The binding site on this putative ester cyclase from Kribbella mixes nonpolar side chains from helices, strands and loops with scattered acidic and basic groups. A binder has to cover the oily surface without stranding its own polar groups or pressing like charges together.

Target sequence: MDHETAEDFYRRYMERCNAHRFDELDEFVHQDVRINDEPAGLDQYAAGLRAMVAPFVDYRWQVLELLVDGDRLAARFNDTGVLRDGRKLETQEFAVYHLDDGKIAEVRGVWVKADTSVLNQLDDA

Starting 89-residue minibinder: SAPFFNEERIGLLAKIAVYEIRVYVESNDDEDKDDEFVEEILEILKYALSEKLIRQLERQRDKLRRLGEERAARLTQKLIEKAEERLRQ

Backbone model:
Amino acid sequence: MDHETAEDFYRRYMERCNAHRFDELDEFVHQDVRINDEPAGLDQYAAGLRAMVAPFVDYRWQVLELLVDGDRLAARFNDTGVLRDGRKLETQEFAVYHLDDGKIAEVRGVWVKADTSVLNQLDDA
Amino acid sequence: SAPFFNEERIGLLAKIAVYEIRVYVESNDDEDKDDEFVEEILEILKYALSEKLIRQLERQRDKLRRLGEERAARLTQKLIEKAEERLRQ
């Protein structure tokens, strides 16, 4: 534990998320994790990530910024989702974490409104 | 990566689902695969099923009706009904 930083923890966590291995999050996330101030638990945490990626044939979180202050982390992401026809949607995500005993005990997050104009360009009718 | 769905993300999922329905309707004149296609869309949405998602789908269905996209609106209604059934289980 002495040689592991919050930065290394978060890189490994994001690698696990980008591999979509949501049944293997217990290394990073507390069983009693809270989400946006509500009790949730690890199963609900994993279900939420599955819901985020399910509409897409590919979904990737790209960490743009990571700030660390003690047991708190703040991350900004560019999220890219690829639809079945190859169209891409991008959105920014912000998340703030509280670590307890080396695992995520709380997360708060938001998505910035995605530009959905690509979904409107079906045909001129 | 925060695993929660605010109104913005739920709205996005509904727009994606309706986009896929509109693409399908444009490419497929024959209705014989409509039920199978609706089930595919339901599988995409299965982890996010909620009353909030259903309300967003209803808003998209109503928009399609106003635009005169009647078959897309019918398929969206089928999706809503199947989502409601699954949510009750």
């Amino acid at each position: 534990m002495d040689h592991e930083t919050a930065e290394d923890f978060y890189r490994r966590y994001m690698e696990r998320c980008n591999a979509h291995r949501f049944d293997e999050l217990d290394e990073f996330v507390h069983q009693d994790v809270r989400i946006n101030d509500e009790p949730a638990g690890l199963d609900q945490y994993a279900a939420g990530l599955r819901a985020m990626v399910a509409p897409f044939v590919d979904y990737r979180w790209q960490v743009l910024e990571l700030l660390v202050d003690g047991d708190r982390l703040a991350a900004r992401f560019n999220d890219t989702g690829v639809l079945r026809d190859g169209r891409k949607l991008e959105t920014q995500e912000f998340a703030v974490y509280h670590l307890d005993d080396g695992k995520i005990a709380e997360v708060r997050g938001v998505w910035v409104k995605a530009d959905t104009s690509v979904l409107n360009q079906l045909d001129d009718a | 990566s925060a695993p929660f769905f605010n109104e913005e993300r739920i709205g996005l999922l509904a727009k994606i689902a309706v986009y896929e329905i509109r693409v399908y309707v444009e490419s497929n004149d024959d209705e014989d695969k409509d039920d199978e296609f609706v089930e595919e869309i339901l599988e995409i949405l299965k982890y996010a099923l909620s009353e909030k998602l259903i309300r967003q789908l209803e808003r998209q269905r109503d928009k399609l009706r106003r635009l005169g996209e009647e078959r897309a609106a019918r398929l969206t209604q089928k999706l809503i009904e199947k989502a409601e059934e699954r949510l009750r289980q």

All structures here were modeled, and every effect on binding is a prediction rather than a measurement. Each mutant was built from the current lead and compared with it, and substitutions were carried forward only when a mutant became the lead. Substitutions always refer to the binder.

## Mutant 1: F4L and E40R

F4, in the binder's N-terminal loop, lay against target I35, N36, G109 and V110, while E40 in helix 2 formed a salt bridge with target R84. The calculation was indifferent to the pair. L4 still found nonpolar partners in target V110 and W111. R40 put a positive charge near target R84, with no evident net cost.

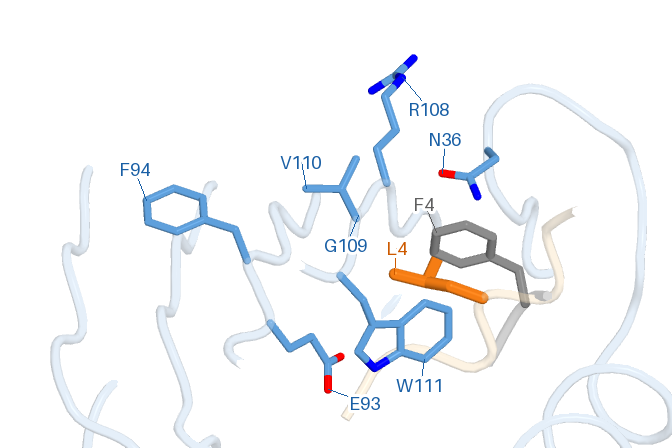
F4L near target N36, G109, V110 and W111, with the old side chain gray, the new one orange and target residues blue. The close-ups each come from a single predicted structure, whose polar contacts are dashed; the description keeps to bonds found in a majority of the models.

## Mutant 2: K15W and V23W

In helix 1, K15 rested on target T116 and V23 grazed target L122. The two tryptophans were strongly disfavored by the calculation. W15 reached target L83, V118 and L119, and W23 met target R84, but binder Y19 lost its hydrogen bond to target R87. The added bulk may have disturbed the existing fit.

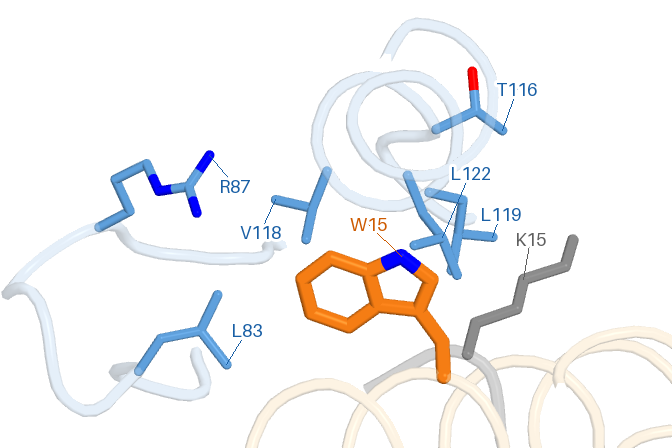
K15W among target L83, T116, V118 and L119.

## Mutant 3: A2N

Loop residue A2 made a backbone hydrogen bond to target E93. Asparagine was computed to be favorable, and this mutant became the current lead. N2 only brushed target A47 and G48, suggesting that the N-terminus had moved, and binder R22 gained a hydrogen bond to the target L119 backbone. The sparse local contacts did not explain the gain.

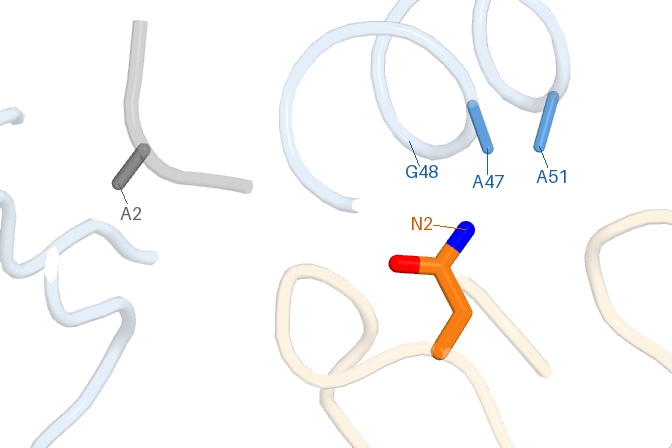
A2N near target A47, G48 and A51, with the old binder laid onto the new pose.

## Mutant 4: F5Q and R22W

Loop residue F5 covered target A51 and M52. R22, in helix 1, touched target L122 and hydrogen-bonded to the backbone of target L119 and N120. The calculation disfavored this combination. Q5 traded nonpolar packing for a hydrogen bond to the target G48 backbone, while W22 kept only faint contact with target L122. Either loss could have been responsible.

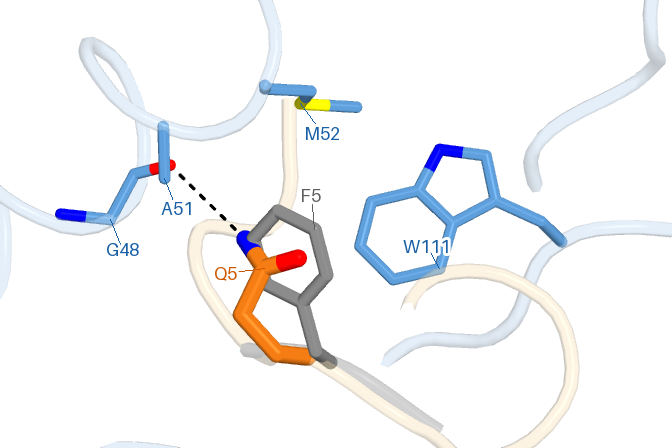
F5Q beside target G48, A51 and M52.

## Mutant 5: S1D and E8Q

S1 now barely reached target Q44, and E8 in helix 1 lay against target K113. Together the substitutions were strongly favored by the calculation and gave a new lead. Neither new residue made much contact, D1 skimming target Q44 and Q8 target W111. However, binder N2, P3 and R9 gained packing on target Q44, A40 and M52, respectively, so the benefit may have come indirectly from a reseated loop.

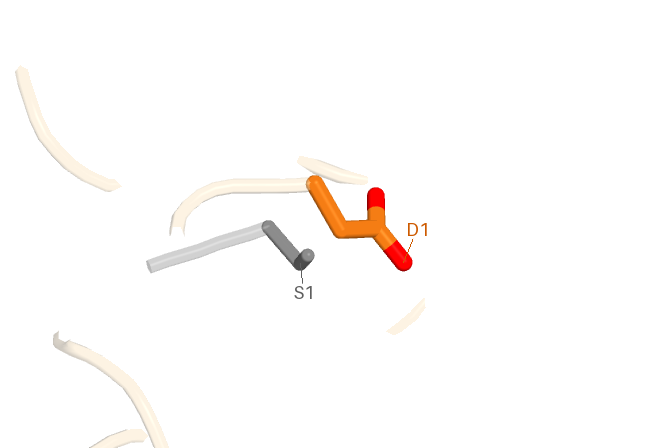
S1D, with no target residue close enough to be drawn.

## Mutant 6: F4L

In the current lead, F4 sat against target Y45, G48, L49 and M52. Leucine was computed to be unfavorable. L4 picked up target I35 but lost M52, and binder N2 lost its packing on target Q44. Although tolerated alongside E40R in mutant 1, leucine seemed to fill these new surroundings less well than the larger, flat ring.

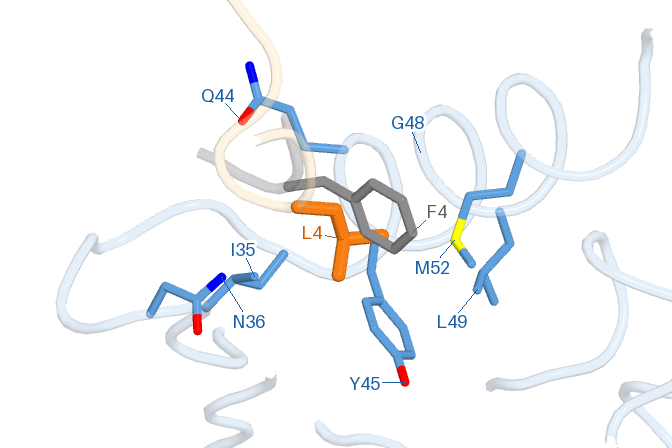
F4L among target I35, Y45, G48, L49 and M52.

## Mutant 7: R9K and L12F

Both R9 and L12, in helix 1, touched target W111, and R9 also contacted target M52 and formed a salt bridge with target E93. The calculation favored the pair, which was carried forward. K9 retained only target W111, whereas F12 spread across target M52, F56, L89, W111 and T116. Fuller nonpolar coverage plausibly outweighed the lost salt bridge, though neither substitution was tested alone.

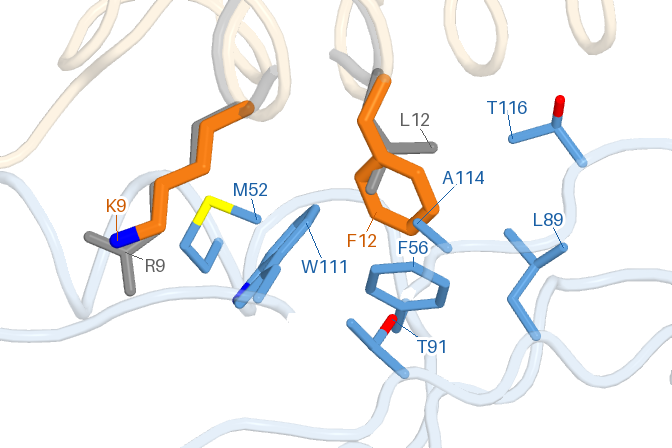
L12F and R9K near target M52, F56, L89, W111 and T116.

## Mutant 8: N2A and Y47D

N2 packed against target Q44 and hydrogen-bonded to its backbone, while loop residue Y47 covered target A47, R50 and A51. This mutant was disfavored by the calculation. D47 gained a salt bridge with target R50, but A2 scarcely touched target Q44. The new charge pair apparently could not make up for losing the amide, the ring, or both.

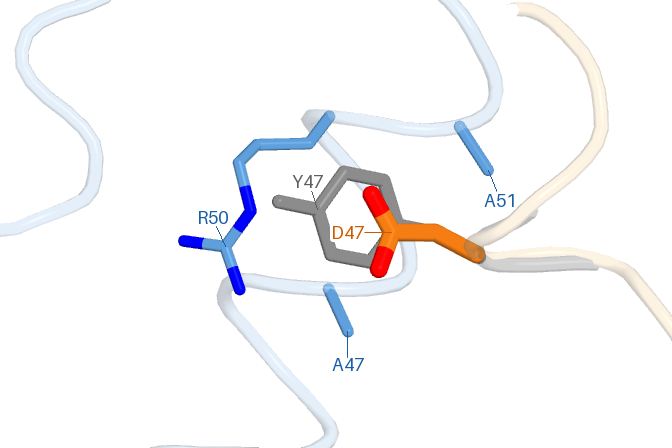
Y47D beside target A47, R50 and A51.

## Mutant 9: N2D

Aspartate replaced the amide that bonded to the target Q44 backbone with a similarly sized carboxylate. The substitution was computed to be strongly unfavorable. D2 still hydrogen-bonded to target Q44, but no longer to its backbone, and binder P3 lost target A40. Asparagine can donate a hydrogen bond to a backbone carbonyl, whereas aspartate and alanine side chains cannot, which may explain the preference.

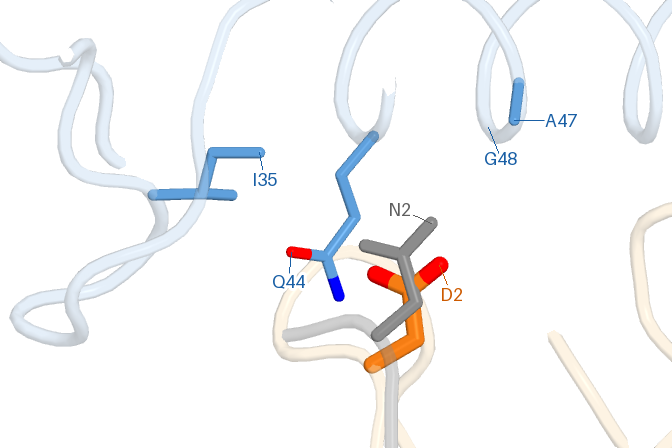
N2D near target I35, Q44, A47 and G48.

## Mutant 10: F5A and A48G

F5 rested on target G48 and A51, and loop residue A48 lightly touched target A51. Trimming both was heavily disfavored by the calculation. Binder A5 had no stable contact, binder G48 remained marginal, and F4 lost target M52. Removing the ring probably uncovered the target helix, although glycine may also have loosened its own loop.

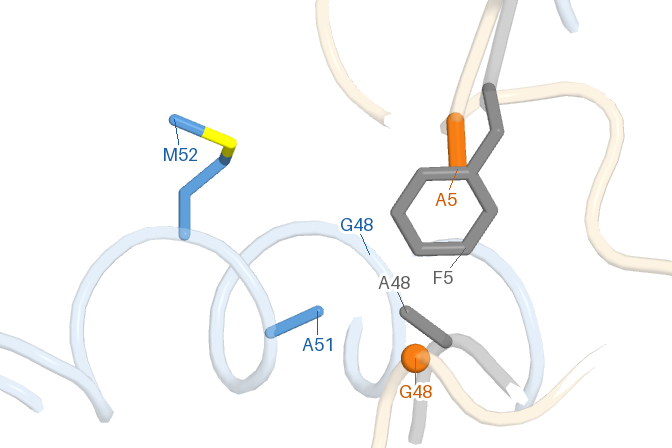
F5A and A48G opposite target G48, A51 and M52.

## Mutant 11: N2D and K15R

N2 engaged target Q44, and K15 leaned on target T116. The calculation strongly disfavored changing both. D2 again lost the backbone hydrogen bond, and R15 moved to target L119. Because N2D alone carried a large penalty, this said little about arginine beyond its failure to compensate.

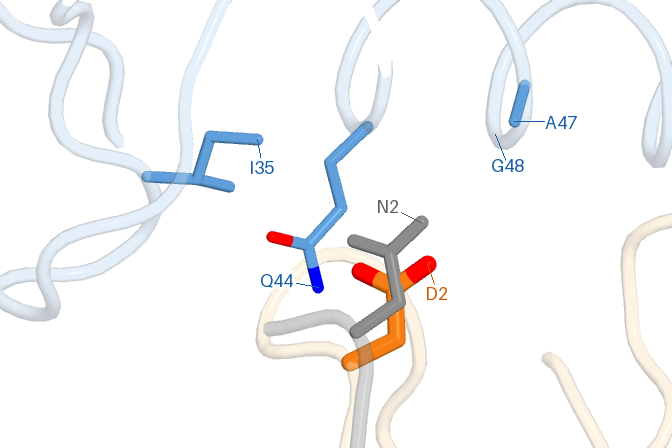
N2D beside target Q44, A47 and G48.

## Mutant 12: F4S and K9V

F4 occupied the patch formed by target Y45, G48, L49 and M52, and K9 lay on target W111. The smaller residues were computed to be highly unfavorable. Neither held a lasting contact, the binder shifted, and N2 left target Q44. This was consistent with F4 anchoring the loop, though K9V may have contributed.

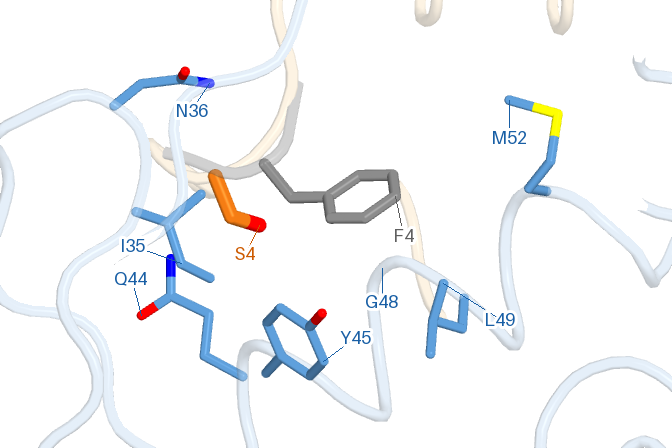
F4S facing target Y45, G48, L49 and M52.

## Mutant 13: P3F and K15R

Loop residue P3 contacted target I35, E38 and A40 and made a backbone hydrogen bond to target N36, while K15 touched target T116. This pair was sharply disfavored by the calculation. F3 moved to target G109, V110 and W111, binder N2 lost target Q44, and R15 approached the like-charged target K113. Both the loss of proline's rigidity and charge repulsion were plausible causes.

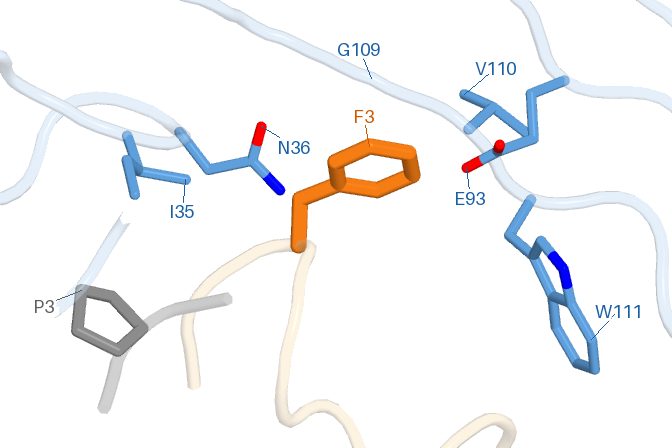
P3F near target I35, N36, G109, V110 and W111, with the old binder laid onto the new pose.

## Mutant 14: F12L and Y47E

F12 spanned target M52, F56, L89, W111 and T116, and Y47 covered target A47, R50 and A51. The combination was computed to be roughly neutral. L12 kept only target W111, while E47 formed a salt bridge with target R50. The two effects may have canceled, or F12 may have mattered less than its broad contact suggested.

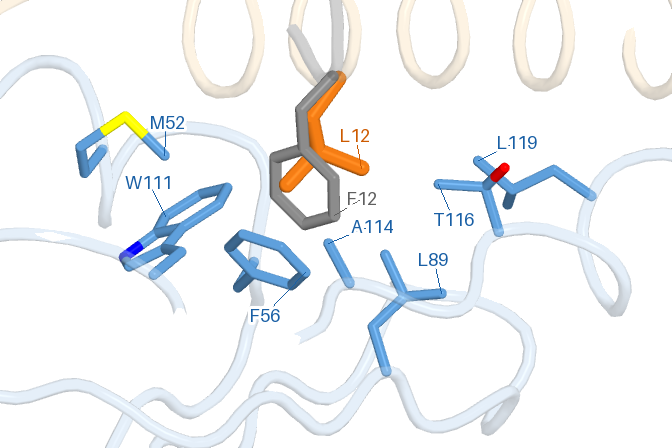
F12L among target M52, F56, L89, W111 and T116.

## Mutant 15: K15A and R22K

K15 contacted target T116, and R22 touched target L122 and bonded to the target L119 backbone. The calculation neither favored nor disfavored this mutant. A15 only grazed target L119, and K22 lost the hydrogen bond, suggesting that neither original contact was essential.

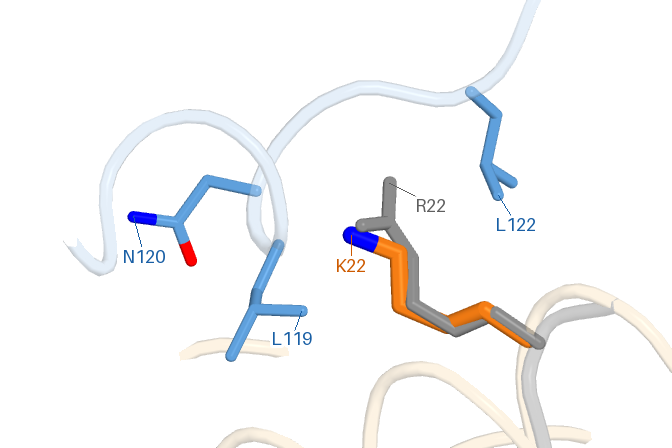
R22K near target L119, N120 and L122.

## Mutant 16: E40Y

E40 was salt-bridged to target R84. Tyrosine left the computed binding essentially unchanged. Y40 packed against that arginine and hydrogen-bonded to it. Together with mutant 1, this suggested little dependence on charge at this position.

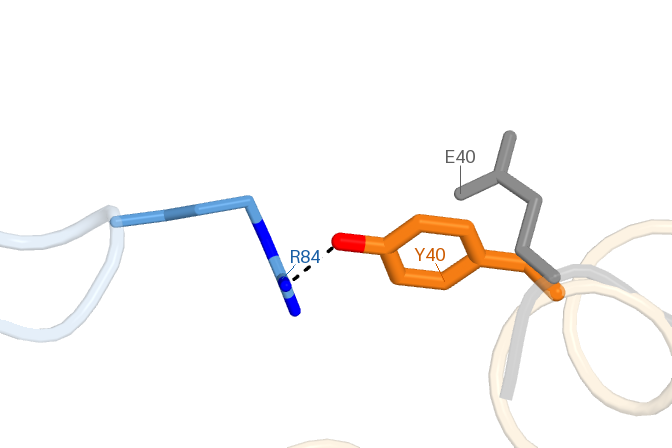
E40Y beside target R84.

## Mutant 17: L13I and R22K

L13, in helix 1, touched target M52, while R22 engaged target L119 and L122. This combination was computed to be unfavorable. I13 retained target M52, and K22 retained target L122 without the backbone hydrogen bond. Since R22K was tolerated alongside K15A, suspicion fell on isoleucine, whose branching suits helices less well than leucine's, but its effect was not isolated.

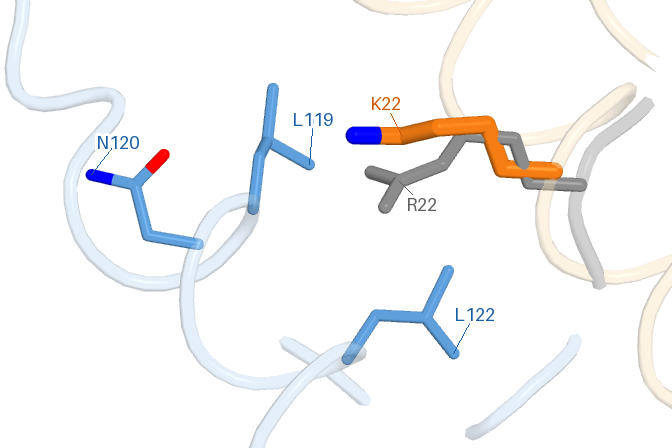
R22K alongside target L119, N120 and L122.

## The resulting design

Mutant 7 was the best design overall, carrying S1D, A2N, E8Q, R9K and L12F. It was strongly favored over the start by the calculation, and its interface was predicted with confidence.

Final sequence: DNPFFNEQKIGFLAKIAVYEIRVYVESNDDEDKDDEFVEEILEILKYALSEKLIRQLERQRDKLRRLGEERAARLTQKLIEKAEERLRQ

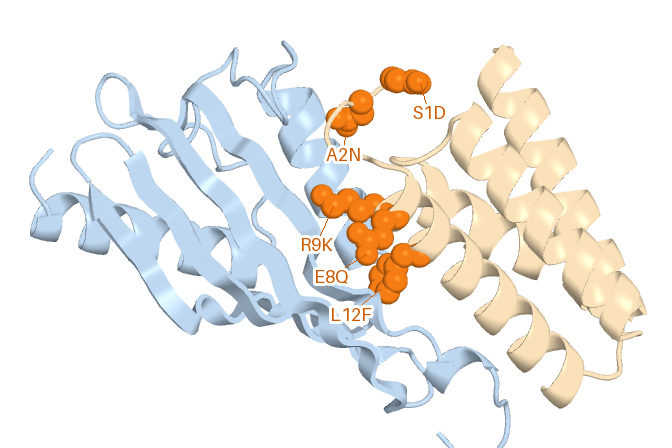
The final complex, with the target pale blue, the binder pale orange and side chains that differ from the start as orange spheres.

## What the target wants

The predictions favored an N-terminal loop fitted closely to the target helix spanning Q44 to M52. The clearest preferences were asparagine over aspartate at binder position 2, against the target Q44 backbone, and phenylalanine over leucine at position 4. Paired substitutions also supported keeping P3 and F5. D1 with Q8 was favored as a pair, despite little direct contact.

Along helix 1, the predictions favored K9 with F12 over the nonpolar patch around target W111, although leucine at 12 was tolerated alongside Y47E. Binder I16, Y19 and I44 supplied further packing, with Y19 also hydrogen-bonding to target D85 and R87, but these were never varied. Position 40 accepted varied side chains, and position 47 accepted glutamate near target R50 alongside F12L.

The calculations argued against aspartate at position 2 and, less separably, against small or polar residues at 4 and 5, phenylalanine at 3, isoleucine at 13, and tryptophans at 15 and 23 together. Overall, they favored preserving loop shape and nonpolar coverage, and new salt bridges brought no clear gain.